User: How does this starting minibinder sit on its target, 30S ribosomal protein S9 from the Patescibacteria group?

Target: MLKPKETKNIEPENKSQPAPTYYHAVGRRKEATARVRLYVVPGKSLVLGDKTYTKGQIIVNDRSIETYFPGVVTKVKYLESFRTTNTLERFVTTVVVVGGGLAGQLEAVVHGVARALEQVDREKYRPILKKRGFLTRDPRAKQRRKAGFAGKARKKKQSPKR

Starting design: GGEEEDEEEIEEMIEEKIELFREVFEEYIEENGLSSEYIEEFDKFLEEMREVMEENEGLSEEELIDMMFKMFEEFVNEVLARERQ

Predicted structure:
Amino acid sequence: MLKPKETKNIEPENKSQPAPTYYHAVGRRKEATARVRLYVVPGKSLVLGDKTYTKGQIIVNDRSIETYFPGVVTKVKYLESFRTTNTLERFVTTVVVVGGGLAGQLEAVVHGVARALEQVDREKYRPILKKRGFLTRDPRAKQRRKAGFAGKARKKKQSPKR
Amino acid sequence: GGEEEDEEEIEEMIEEKIELFREVFEEYIEENGLSSEYIEEFDKFLEEMREVMEENEGLSEEELIDMMFKMFEEFVNEVLARERQ
């Protein structure tokens, strides 16, 4: 009599790859919301679903960020957080952004990326990102106190006399 | 104390953005096969940007940043216009 092991011809599912590790945050600007994931890439590439990505790629709503937010000036804006934390080539970044117009969506993405980078290493990245205003939805409230310097070209910098 | 630290932070921010502007612009020129003379023009433009930022140190950080991006956009638009003739 045949034995009850009905799984003898069924191959194990190919699951040698563990689930990808990522840092997550949400960015917001007006009506726009951006859900950001920074994926850790231990090898040369990362497989997400049926697609393969390499470090430094940023994907927005299943399109490359260069396609979703075209333009040289726009590129500087979405790279700033990565540049200032020296993480440009570290992650595969995915973003799902909804709501608002493209300008608001870009700002939501920038905000979400900064908050996600904070999750990577709060002690190292939060001071840098907060200093540059990337962690706030409305940075203008923080900057009003600078108006008192009157635009002087005088040297108010690095006096060694301390 | 805090005034000198704030000025150093603003100068650092300006230089960080200038470095990123240059990296992105160089990549654009290379990817589009444009003349390397635009890189030399851009380096002169970046010195002009530094001078403008020094003349406007009384502005808020947000205002300085907006000015930097406006200047950068205007330069890029001039390059694009020349390529179209």

Model: Its first and third helices cover the target's Val72, Val73, Val76 and Leu79. Around that nonpolar patch, it forms salt bridges with the target's Lys75, Glu80, Arg83 and Arg132. All structures and binding effects here are computed, not measured.

User: Identify the impact of swapping the binder's Glu4 to Asp, Glu11 to Met and Phe69 to Tyr.

Model: Glu4 grazes target Ser159, Glu11 has no steady partner, and Phe69 rests on target Val73, Val76 and Lys77. Predicted binding strength decreases. Tyr69 keeps those contacts and hydrogen-bonds to target Glu80, while Asp4 and Met11 make no lasting contact. That doesn't explain the loss, and the start remains the working design.

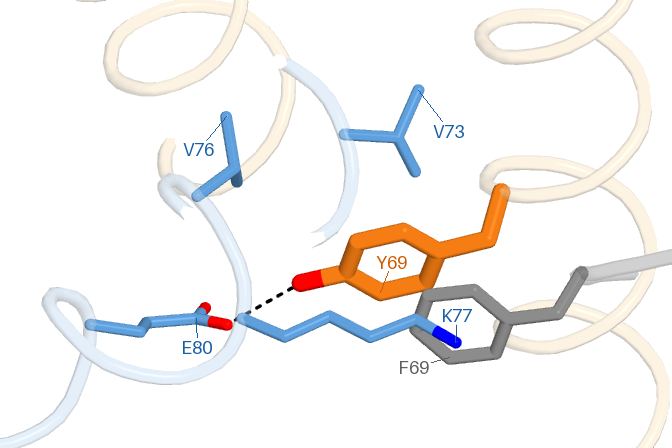
Phe69 to Tyr beside Val73, Val76, Lys77 and Glu80, with the old side chain gray, the new orange and target residues blue. Dashes in these pictures mark polar contacts in a single prediction; the text counts only contacts that most of the models share.

User: If the working design acquires Lys17 to Leu, which way does binding move?

Model: Lys17 forms the salt bridge with target Glu80. Upward, the prediction says, so the swap stays. Leu17 packs against Glu80 in a shifted pose. Burying nonpolar surface may be worth more here than a charge pair competing with water.

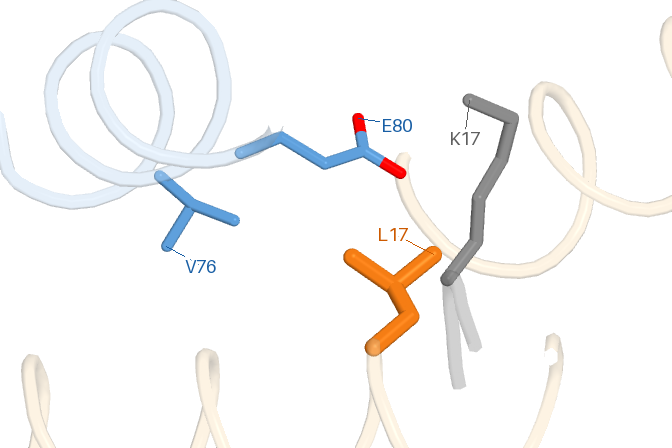
Lys17 to Leu, with target Val76 and Glu80.

User: Would Glu12 to Arg with Phe69 to Tyr make it worse or better?

Model: Glu12 has no steady partner; Phe69 lies on target Val73, Val76 and Lys77. Better, as modelled, and both are kept. Arg12 finds no partner, while Tyr69 leaves Val73 and hydrogen-bonds to target Glu80. That bond may help, but it also appeared in the first mutant, so the accompanying swaps probably matter.

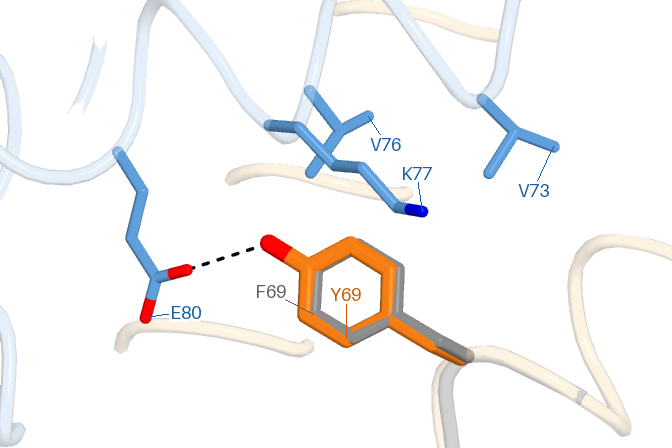
Phe69 to Tyr, overlaid on the new pose, with target Val73, Val76, Lys77 and Glu80.

User: Assess Val24 to Asn, Val52 to Asn and Ser60 to Asp together.

Model: Val24 touches target Val72, Lys75 and Val76, Ser60 touches target Arg145, and Val52 has no stable contact. The result is a far worse predicted binder. Asn24 loses Val72, and Asp60 moves to target Lys146. A polar amide probably suits the valine patch poorly, though Asn52 could also destabilize the binder's second helix.

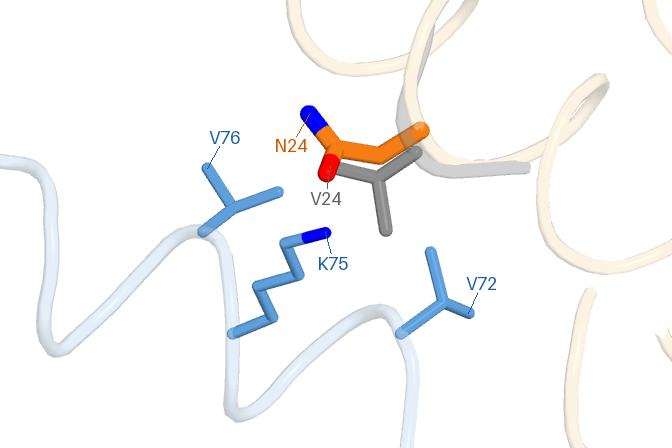
Val24 to Asn, overlaid on the new pose, with target Val72, Lys75 and Val76.

User: How would Glu55 to Gly with the binder's Val76 to Phe change engagement?

Model: Glu55 has no regular partner, while this valine meets target Val72 and Val73. Computed engagement weakens. Phe76 retains only Val72. The ring may be too bulky, or glycine may loosen the second helix.

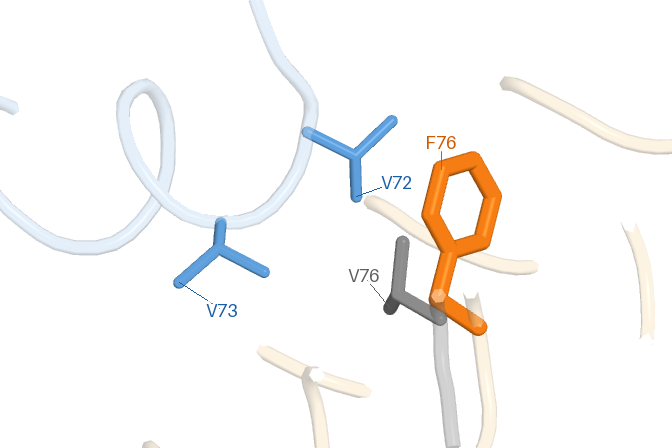
Binder Val76 to Phe, with target Val72 and Val73.

User: What is the impact of Glu73 to Gln?

Model: The binder's Glu73 leans on target Val73. Predicted strength is about the same, so the swap isn't kept. Gln73 makes the same contact, suggesting that the charge matters little.

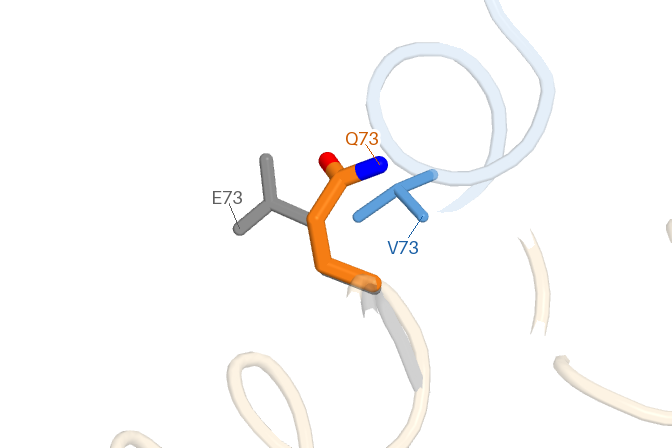
Glu73 to Gln, overlaid on the new pose, with target Val73.

User: Which way does binding go with Met13 to Asp?

Model: Met13 touches target Lys131 and Arg132, hydrogen-bonding to the latter through the backbone. Probably nowhere; the prediction stays flat, and Met13 remains. Asp13 gains a salt bridge with Arg132, perhaps offsetting the lost hydrogen bond and Lys131 contact.

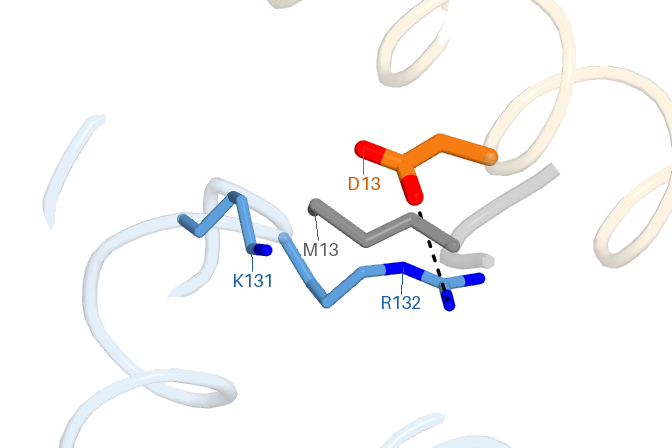
Met13 to Asp, with target Lys131 and Arg132.

User: Would Leu20 to Ser be worse or better?

Model: Leu20 nestles among target Val76, Leu79, Glu80 and Arg83. Worse, by prediction. Ser20 offers only a hydrogen bond to Glu80, and the binder's Tyr69 loses its own bond to that residue. Serine is probably too small and polar to fill this space.

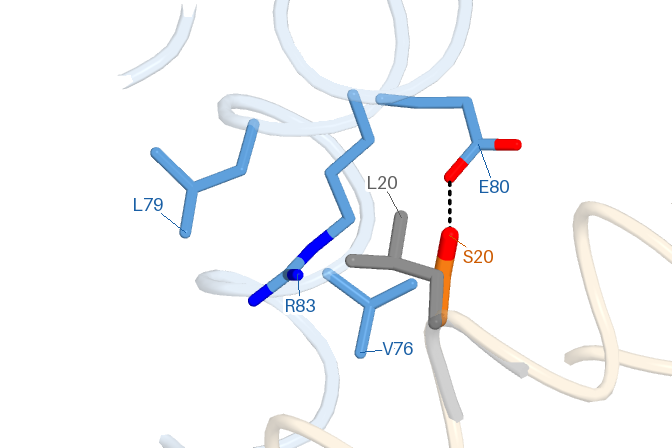
Leu20 to Ser, with target Val76, Leu79, Glu80 and Arg83.

User: Do Glu61 to Arg and Tyr69 to Phe give a better or a worse binder?

Model: Glu61 brushes target Lys131; Tyr69 lies against target Val76 and Lys77 and bonds to Glu80. A worse binder is predicted. Arg61 hydrogen-bonds to Lys131's backbone, and Phe69 regains target Val73 but cannot bond to Glu80. The missing hydroxyl is a plausible cause, though it isn't isolated.

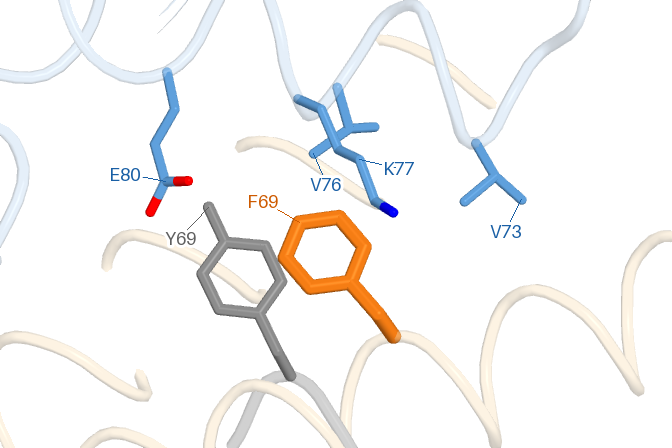
Tyr69 to Phe, with target Val73, Val76, Lys77 and Glu80.

User: How does engagement change with Gly2 to Glu, Phe21 to Met and Glu61 to Arg?

Model: Gly2 has no steady contact, Phe21 sits on target Val76, and Glu61 skims target Lys131. Modelled engagement strengthens, and all three join the working design. Each new residue makes much the same contacts as the old, so these don't explain the gain. Arg61 evidently can be tolerated, which adds to the suspicion on Phe69 in the previous mutant.

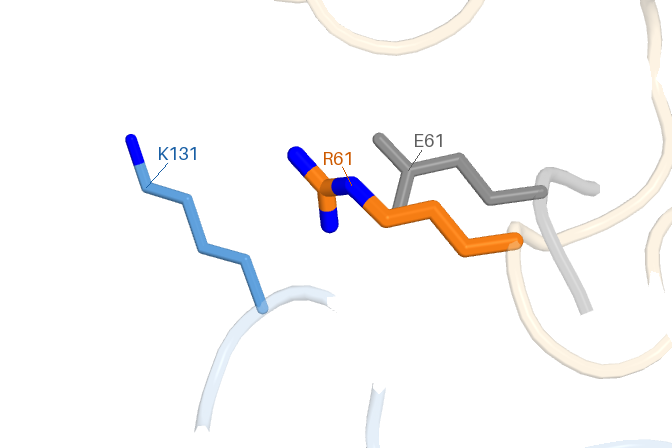
Glu61 to Arg, with target Lys131.

User: Identify the impact of Glu19 to Ala.

Model: Glu19 now forms a salt bridge with target Arg83. Predicted strength is essentially unaffected, and Glu19 stays. Ala19 hardly reaches Arg83. The bridge may be dispensable because the binder's Glu23 also pairs with that arginine.

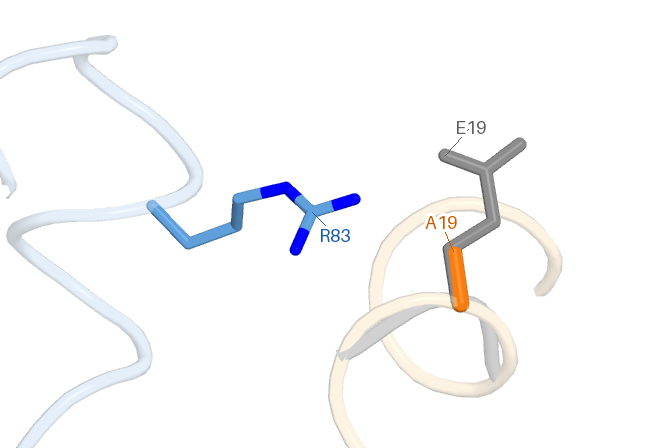
Glu19 to Ala, overlaid on the new pose, with target Arg83.

User: If this working design acquires Met13 to Asp, where does binding move?

Model: Met13 now touches only target Arg132. It is expected to stay level, so the swap is set aside. Asp13 touches Arg132 without a salt bridge, and the binder's Arg61 drifts near that like charge. Methionine seems to offer nothing special here.

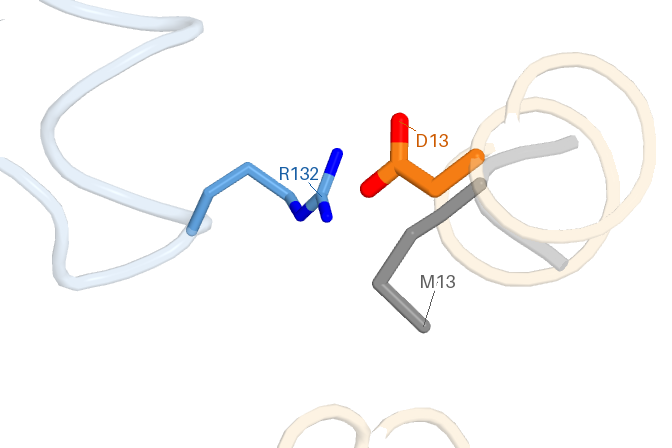
Met13 to Asp, with target Arg132.

User: Would Met13 to Phe, Glu23 to Asp and Tyr69 to Asp make it worse or better?

Model: Met13 touches target Arg132, Glu23 pairs with target Arg83, and Tyr69 spans target Val76, Lys77 and Glu80. Far worse, in the prediction. No reliable binding arrangement emerges, so new contacts are unknown. Asp69 would replace a ring with a negative charge near Glu80, a plausible problem, but any of the three could contribute.

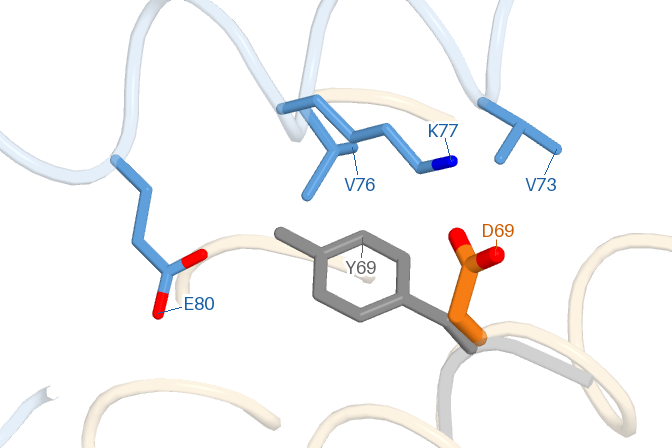
Tyr69 to Asp, overlaid on the earlier pose, with target Val73, Val76, Lys77 and Glu80.

User: Assess Met13 to Tyr, Phe72 to Leu and Glu73 to Gln.

Model: Met13 rests on target Arg132, Phe72 on target Val72, Val73 and Val76, and Glu73 on target Val73. This is a better predicted binder, and all three are carried forward. Tyr13 keeps Arg132 and hydrogen-bonds to target Glu80, while the binder's Glu9 gains a salt bridge with Arg132. Leu72 and Gln73 touch only Val73. Gln73 alone made little difference earlier, so Tyr13's reach is an attractive explanation, though Leu72 may share the credit.

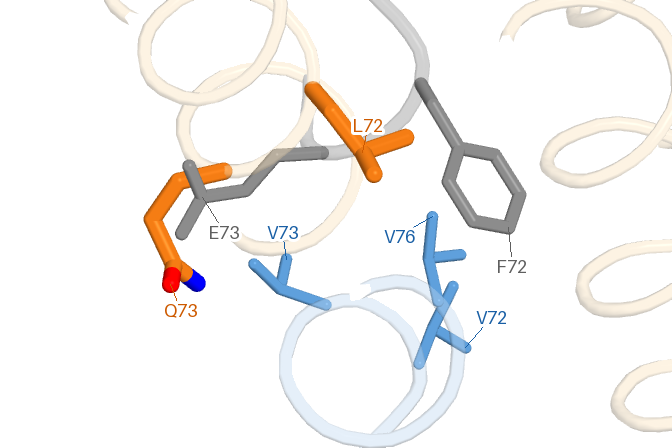
Phe72 to Leu and Glu73 to Gln, with target Val72, Val73 and Val76.

User: How would Glu11 to Met, Glu27 to Gln and Tyr69 to Leu change engagement?

Model: Glu11 has no steady partner, Glu27 pairs with target Lys75, and Tyr69 covers target Val73, Val76, Lys77 and Glu80. Predicted engagement weakens. Met11 finds no partner, Gln27 reduces the salt bridge to a hydrogen bond, and Leu69 loses Val76 and Glu80. Either loss could matter, as could the binder's Glu9 and Glu19 losing their salt bridges.

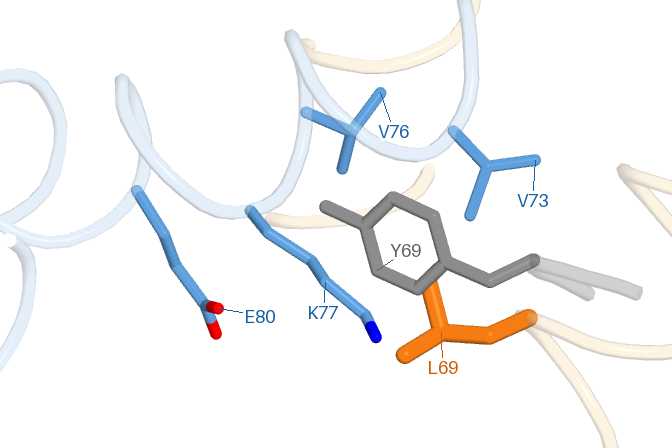
Tyr69 to Leu, with target Val73, Val76, Lys77 and Glu80.

User: Which design comes out best?

Model: The mutant that adds Tyr13, Leu72 and Gln73, retaining Glu2, Arg12, Leu17, Met21, Arg61 and Tyr69. It is predicted to bind far better than the start, with a confidently modelled interface.

Final design: GEEEEDEEEIERYIEELIELMREVFEEYIEENGLSSEYIEEFDKFLEEMREVMEENEGLSREELIDMMYKMLQEFVNEVLARERQ

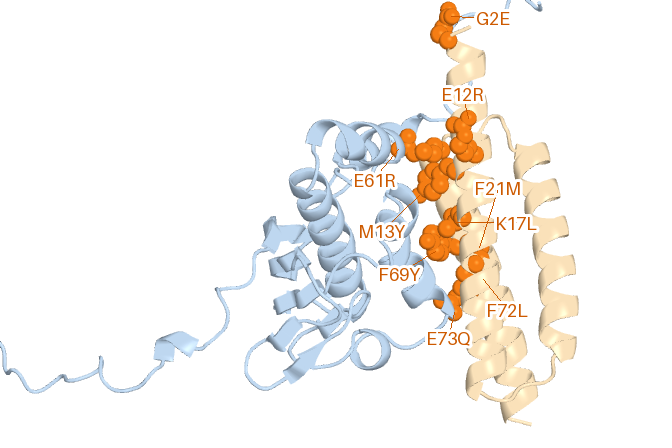
The final complex, with the target pale blue, the binder pale orange and side chains that differ from the start as orange spheres.

User: What does this target want from a binder?

Model: The predictions favor nonpolar side chains at binder positions 17, 20, 21 and 24, over the target's valine patch and beside its Glu80. Single swaps support Leu17 and Leu20 most directly. Tyrosines at binder positions 13 and 69 can both pack and hydrogen-bond to Glu80, though their support comes from combined swaps. Binder glutamates at 9, 16, 23 and 27 complement the target's Arg132, Arg83 and Lys75, while the charges at 19 and 73 seem optional.

The predictions argue against serine at binder position 20 and, less certainly, asparagine at 24, a bulky ring at 76, or giving up Tyr69.